# Side-chain edits in a minibinder against a Rhodobacterales helix-turn-helix domain-containing protein

Target sequence: MNKPANTDRARPFLDIAERIQWHRQIVGLTQKQYAQSILTKRSAFSLWEAGTHRLSLNGALAIHRKYGLTLDFLYLGDSDALPMTLRNAWLEDHPAYPVRAIQPDEIKHGGGDSRS

Starting binder sequence: MEEIKEEIRKLIEAILEVAKKALEKYKGTSNEQSIKNLIEFLEYILGDPEFMGSLESLEYIIDMLEELVEEGVDDFKPYLEKVEKIYKEYKAQ

Computed backbone of the complex, before any changes:
Amino acid sequence: MNKPANTDRARPFLDIAERIQWHRQIVGLTQKQYAQSILTKRSAFSLWEAGTHRLSLNGALAIHRKYGLTLDFLYLGDSDALPMTLRNAWLEDHPAYPVRAIQPDEIKHGGGDSRS
Amino acid sequence: MEEIKEEIRKLIEAILEVAKKALEKYKGTSNEQSIKNLIEFLEYILGDPEFMGSLESLEYIIDMLEELVEEGVDDFKPYLEKVEKIYKEYKAQ
């Protein structure tokens, strides 16, 4: 028997949910307060932060407009385009990106072949 | 353990049944979407035994029921009280 539909050991949108939850904690708001701040139903926000349902485009735009989180960050986890303060806070809270999951052949030229 | 997880599962199923009836009652109102969101969440967690009954899942249920009760959907008030009681007992160990 295969796993339950999209309910394997990880909820399908936990990656998006983690970034939303992280930001809510950074600004110090409850789920109710955060949902209110982006003019969204509390229950819709709960679905997103639980990781059971994908953040809607309208929700992502509301977060971006209110707080400056980029769509690339919310959906893809790309923090490079975040405003610098938010980017630094995210990276400080997630230092356990231990060595990139990137294969060694993807980075073998950067370190050993520098012109130092 | 199994008894407490089964008690939570039965409570979730009862809330889901109330929500389906409330969906018909509140069709066409602003409450309809909040009830749909609750139904979708409850159906998801009934299919996810590792998440069902966790403190986290109970927190989301409480949050959604609070919204409905605050909006005047009193059908859920006794269930909000029941979930809060179980949650409080689990959080305190």

All structures and binding outcomes described here were predicted computationally rather than measured.

## Helix 4 and the aromatic contacts

Step 1 combined D63E and M64F in binder helix 4. D63 had formed a salt bridge with target R42 and a hydrogen bond to S46, while M64 lay against target S43, S46 and L47. Against the starting design, the variant lost on predicted affinity. It could not be placed reliably; a rigid phenyl ring may have fitted less well than flexible methionine.

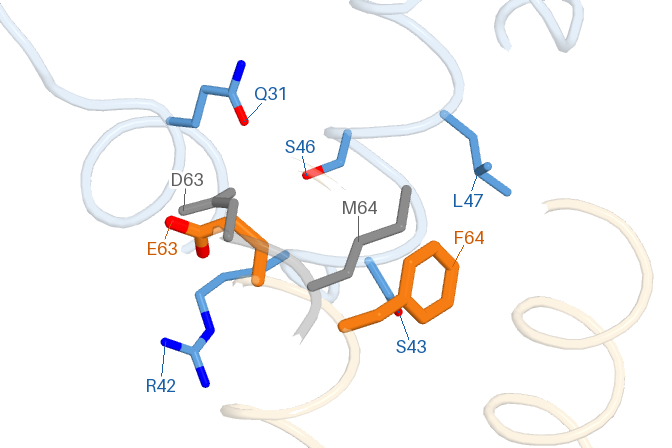
D63E and M64F near target R42, S43, S46 and L47, with old side chains gray, new ones orange and target residues blue. Dashes in these pictures mark polar contacts in a single prediction; the description keeps to bonds found in a majority of the models.

Step 2 introduced Y44L, E50D and E67D. Y44 had rested on target R11, P12 and T52, E50 had grazed target R9, and E67 had hydrogen-bonded to target S43 and the R42–S43 backbone. The variant likely ranked far below the starting design. Its binding mode was unresolved, perhaps reflecting the lost ring or aspartate's shorter reach.

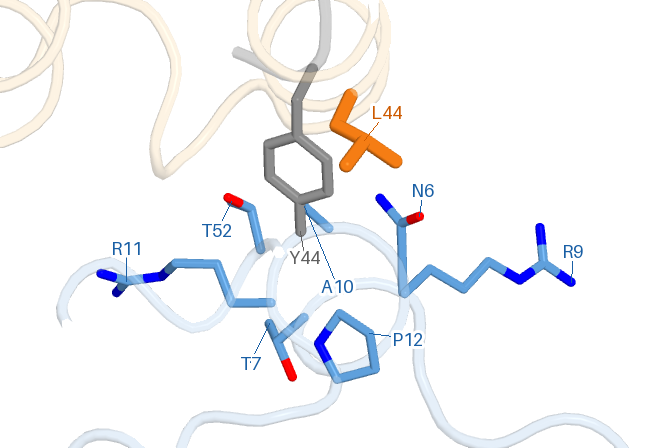
Y44L near target R11, P12 and T52.

Step 3 paired D48Y, in a binder loop, with Y60H in helix 4. D48 had only brushed target D8 and R11; Y60 had contacted target Q31, S46, E49 and A50. Predicted affinity turned out higher, and the variant became the working design. Y48 lay against target R9 and A10, and H60 hydrogen-bonded to target S46 while still touching E49 and A50. Binder Y44 exchanged target R11 and P12 for A10 and H53. Added loop coverage or histidine's compact, polar ring could explain the gain.

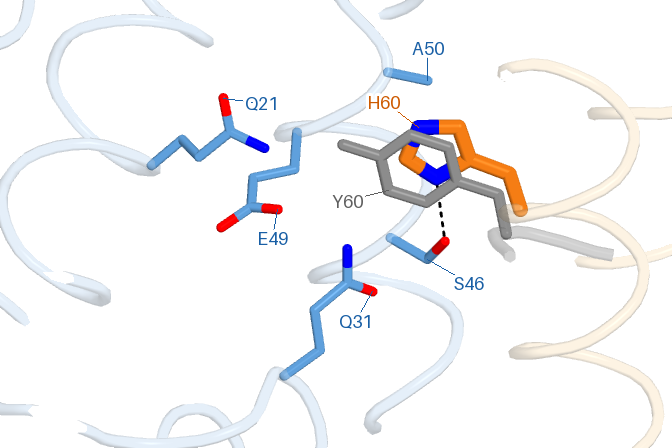
Y60H near target Q31, S46, E49 and A50.

## Packing positions and acidic side chains

Step 4 tested F51Q in helix 3 with M64I. F51 had covered target A10, R11 and T52, and M64 had adjoined target S43, S46 and L47. Modelled engagement of the target waned sharply. No dependable complex emerged; glutamine's polarity or isoleucine's branching may have spoiled the packing.

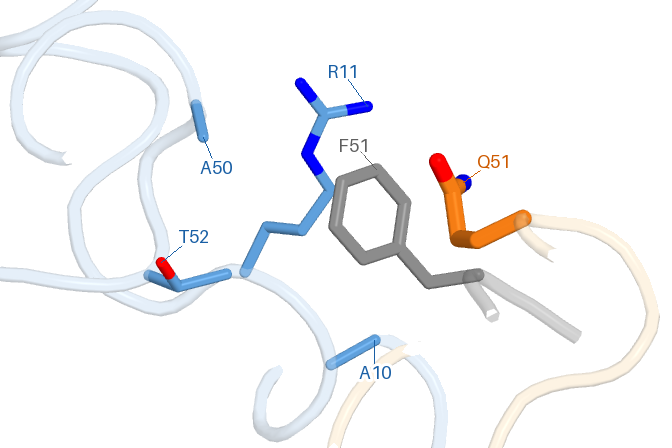
F51Q near target A10, R11 and T52.

Step 5 made S34A and Y44R in helix 2. S34 had hydrogen-bonded to target K41, and Y44 to the target A10 backbone while contacting T52 and H53. Against the working design, the variant lost heavily on predicted affinity. Its placement was uncertain. Alanine lacked serine's hydroxyl, and arginine plausibly suited an arginine-bearing target loop poorly.

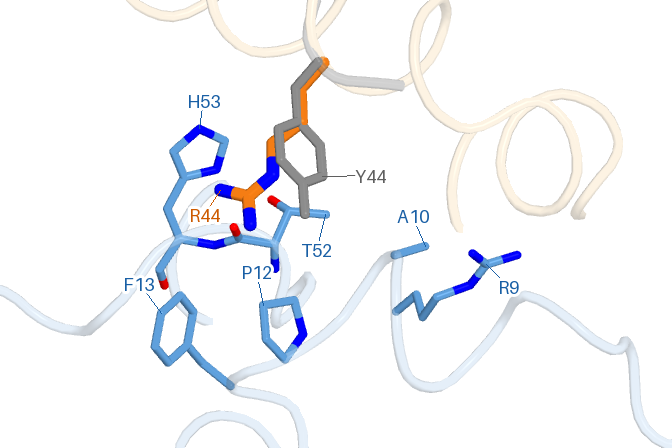
Y44R overlaid on the earlier pose, near target A10, T52 and H53.

Step 6 combined M64E and E70K. M64 had sat against target S43, S46 and L47, and E70 had paired with target K32 and R42. With these edits, the binder likely ranked far below the working design. No clear pose resulted, consistent with a charge placed against leucine or with repulsion replacing salt bridges.

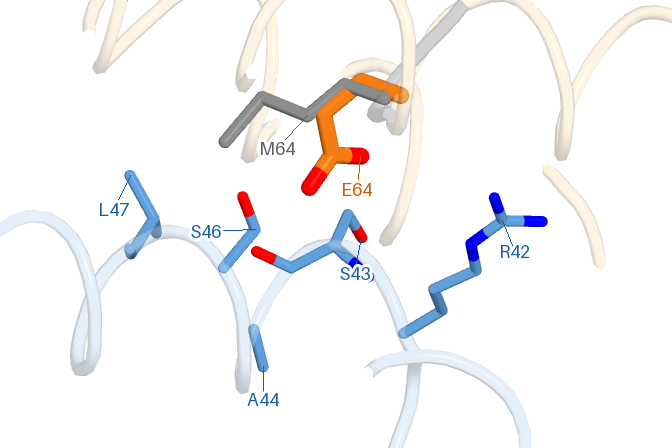
M64E overlaid on the earlier pose, near target S43, S46 and L47.

Step 7 introduced Y48M and E67K. Y48 had leaned on target R9 and A10, and E67 had bonded to target S43 and the R42–S43 backbone. Computed affinity turned out much lower, without a trustworthy pose. Lysine could not accept hydrogen bonds as glutamate did, although removing the loop's ring may also have mattered.

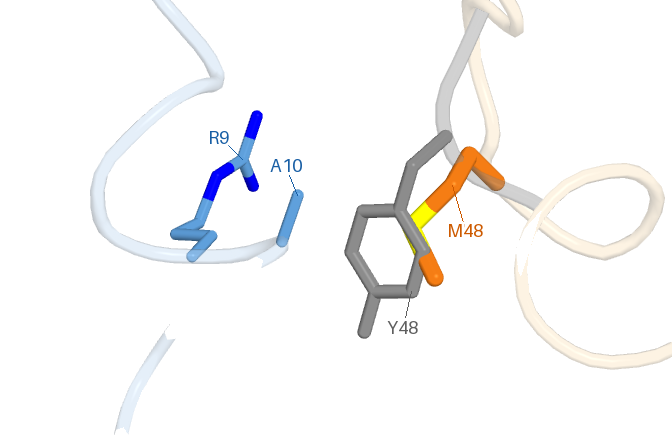
Y48M overlaid on the earlier pose, near target R9 and A10.

Step 8 brought together F41I, E66A and E67V. Binder F41 had contacted target L47 and A50, E66 had paired with target R42, and E67 had bonded to target R42 and S43. Predicted engagement waned markedly. The complex was poorly defined, possibly because acidic partners for R42 and an aromatic contact disappeared together.

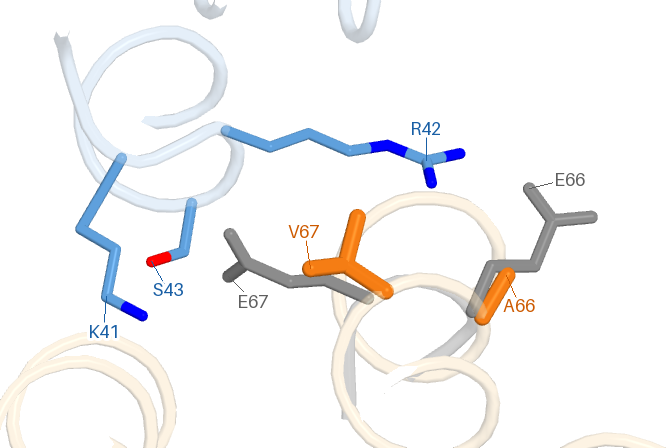
E67V and E66A overlaid on the earlier pose, near target K41, R42 and S43.

## Helix 2 and the region around position 63

Step 9 made S30E and N37Q. The S30 backbone had hydrogen-bonded to target K41, while N37 had bonded to target S43 and touched L47. Against the working design, the variant lost substantially on modelled affinity. It found no reliable orientation; either longer side chain might have disturbed the local fit.

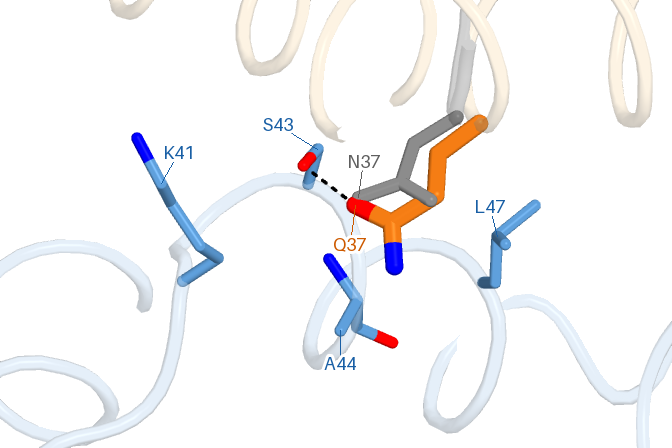
N37Q near target K41, S43, A44 and L47.

Step 10 combined S30G, H60Y and D63E. The S30 backbone had bonded to target K41, H60 to target S46, and D63 had paired with target R42. The variant likely ranked far below the working design. Its pose was indeterminate. Glycine may have loosened helix 2, or the restored tyrosine may have crowded E63.

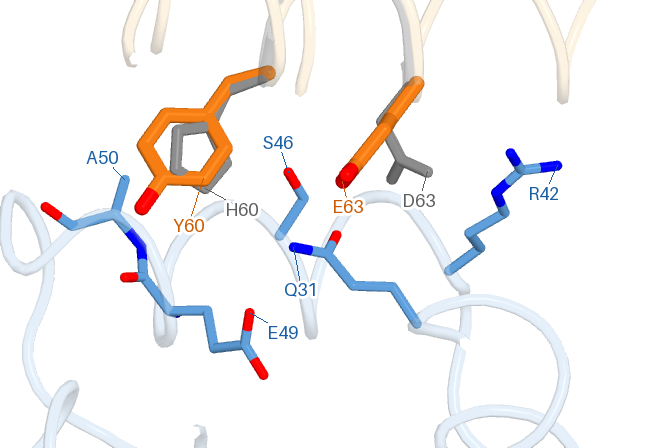
H60Y and D63E overlaid on the earlier pose, near target Q31, R42, S46, E49 and A50.

Step 11 introduced N37H, D63N and D74E. N37 had contacted target S43 and L47, D63 had paired with target R42, and D74, in helix 5, had no steady partner. Predicted affinity turned out higher, and all three edits entered the working design. H37 kept the earlier contacts and also reached target A44, bonding to its backbone. N63 traded the salt bridge for hydrogen bonds to target Q31, R42 and S46, while E74 stayed unengaged. The broader bonding may have outweighed the loss of binder E56's salt bridge with target R11.

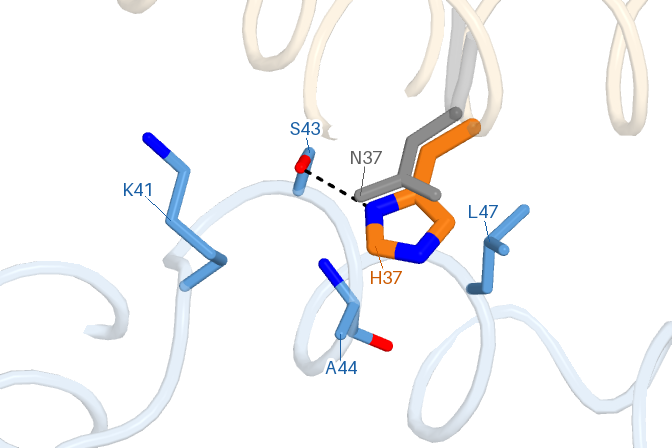
N37H near target K41, S43, A44 and L47.

Step 12 paired S30E with F51Q. The S30 backbone had bonded to target K41, and F51 had covered target A10, R11 and T52. Computed engagement waned steeply, leaving no credible pose. Both edits had appeared in earlier weakened variants, so either could have been responsible.

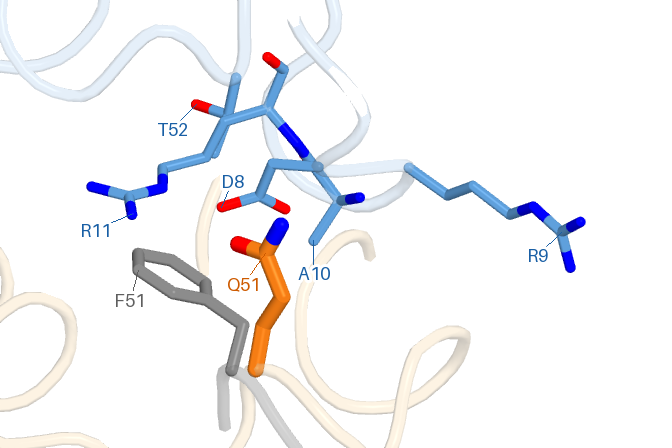
F51Q overlaid on the earlier pose, near target A10, R11 and T52.

Step 13 tested H37N and N63E. H37 had contacted target S43, A44 and L47, and N63 had hydrogen-bonded to target Q31, R42 and S46. Against the working design, the variant won on predicted affinity and replaced it. N37 kept target S43 and L47 but released A44; E63 lay against target Q31 and formed a salt bridge with R42. Glutamate perhaps offered a useful combination of charge and reach, suggesting that the losses in steps 1 and 10 depended on its accompanying edits.

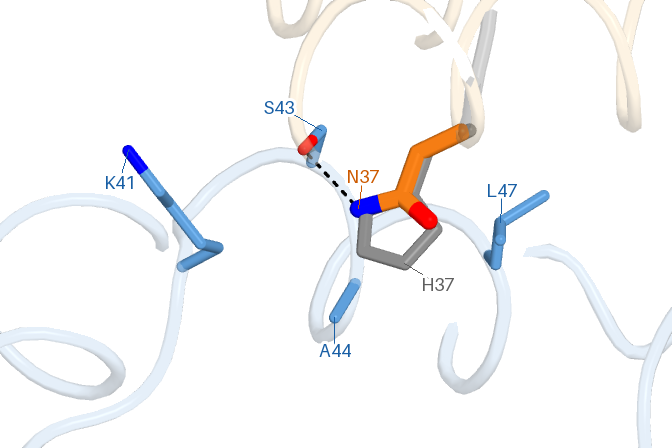
H37N near target K41, S43, A44 and L47.

## Contacts around the target's N-terminal loop

Step 14 made E40Q and Y48W. E40 had hydrogen-bonded to target H53, and Y48 had rested on target R9 and A10. With these edits, the binder likely ranked far below the working design. The arrangement was uncertain; the lost charge or the bulkier ring may have been unfavorable.

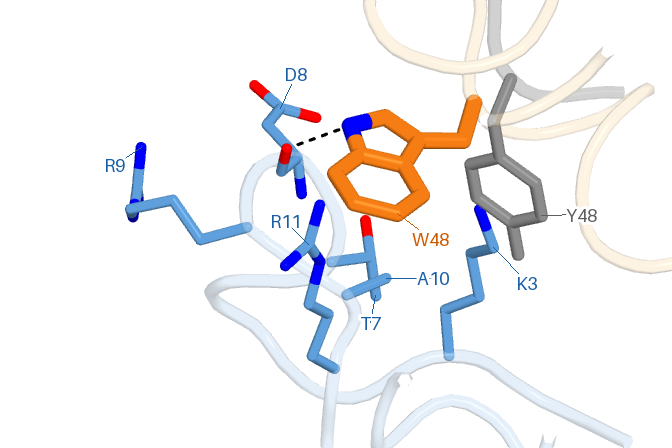
Y48W near target R9, A10 and R11.

Step 15 combined Y44M and E56L. Y44 had contacted target A10, T52 and H53, and E56 had paired with target R11. Modelled affinity turned out much lower, with no convincing placement. Neither replacement could supply the original hydroxyl or carboxylate, which may explain the decline.

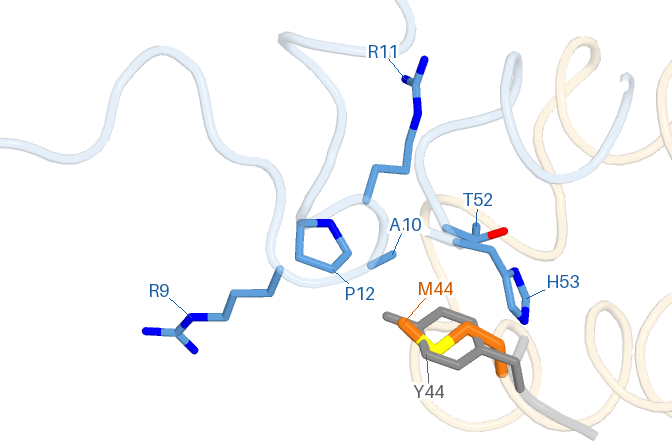
Y44M near target A10, R11, T52 and H53.

Step 16 introduced Q33E, Y44W and F51Q. Q33 had lacked a steady partner, Y44 had contacted target A10, T52 and H53, and F51 had covered target A10, R11 and T52. Predicted engagement waned greatly. E33 only skimmed target K41 and A44. W44 kept the bond to the target A10 backbone but exchanged H53 for R11, and Q51 merely grazed target A10 and R11. Lost packing at position 51 was a plausible cause, though never tested alone.

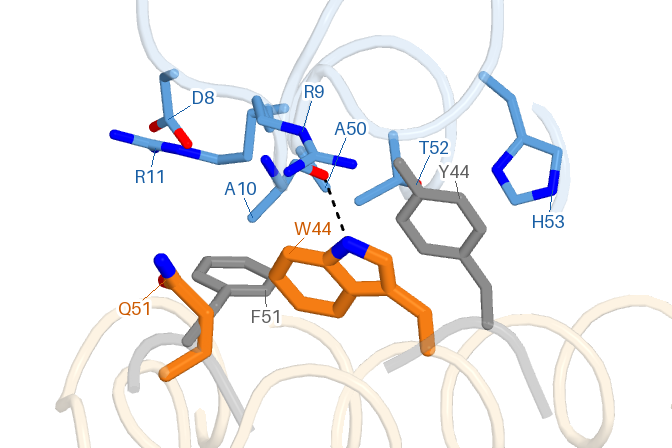
Y44W and F51Q near target A10, R11, T52 and H53.

## The resulting interface

The best design came from step 13 and carried D48Y, Y60H, D63E and D74E relative to the start. It was predicted to bind far better than the starting design, with a confidently modelled interface.

Final binder sequence: MEEIKEEIRKLIEAILEVAKKALEKYKGTSNEQSIKNLIEFLEYILGYPEFMGSLESLEHIIEMLEELVEEGVEDFKPYLEKVEKIYKEYKAQ

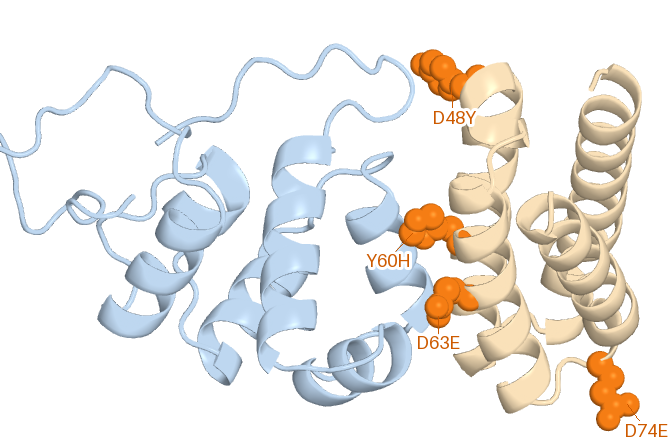
The final complex, with the target pale blue, the binder pale orange and side chains differing from the start as orange spheres.

The predictions favored acidic side chains facing the target's basic residues: binder E63, E66, E67 and E70 around target R42 and K32, E71 at target K41, and E56 at target R11. They also favored aromatic packing, with binder Y44, Y48 and F51 along target R9–R11 and T52, and binder F41 beside flexible M64 at target L47. Polar groups completed the interface: binder S30 and S34 at target K41, N37 at target S43, E40 at target H53, and H60 at target S46.

Because edits always came in groups, individual preferences remained inferences. The predictions argued against shortening or neutralizing E67, reversing the charge of E67 or E70, replacing M64, removing the aromatic rings, or enlarging Y44 or Y48 to tryptophan.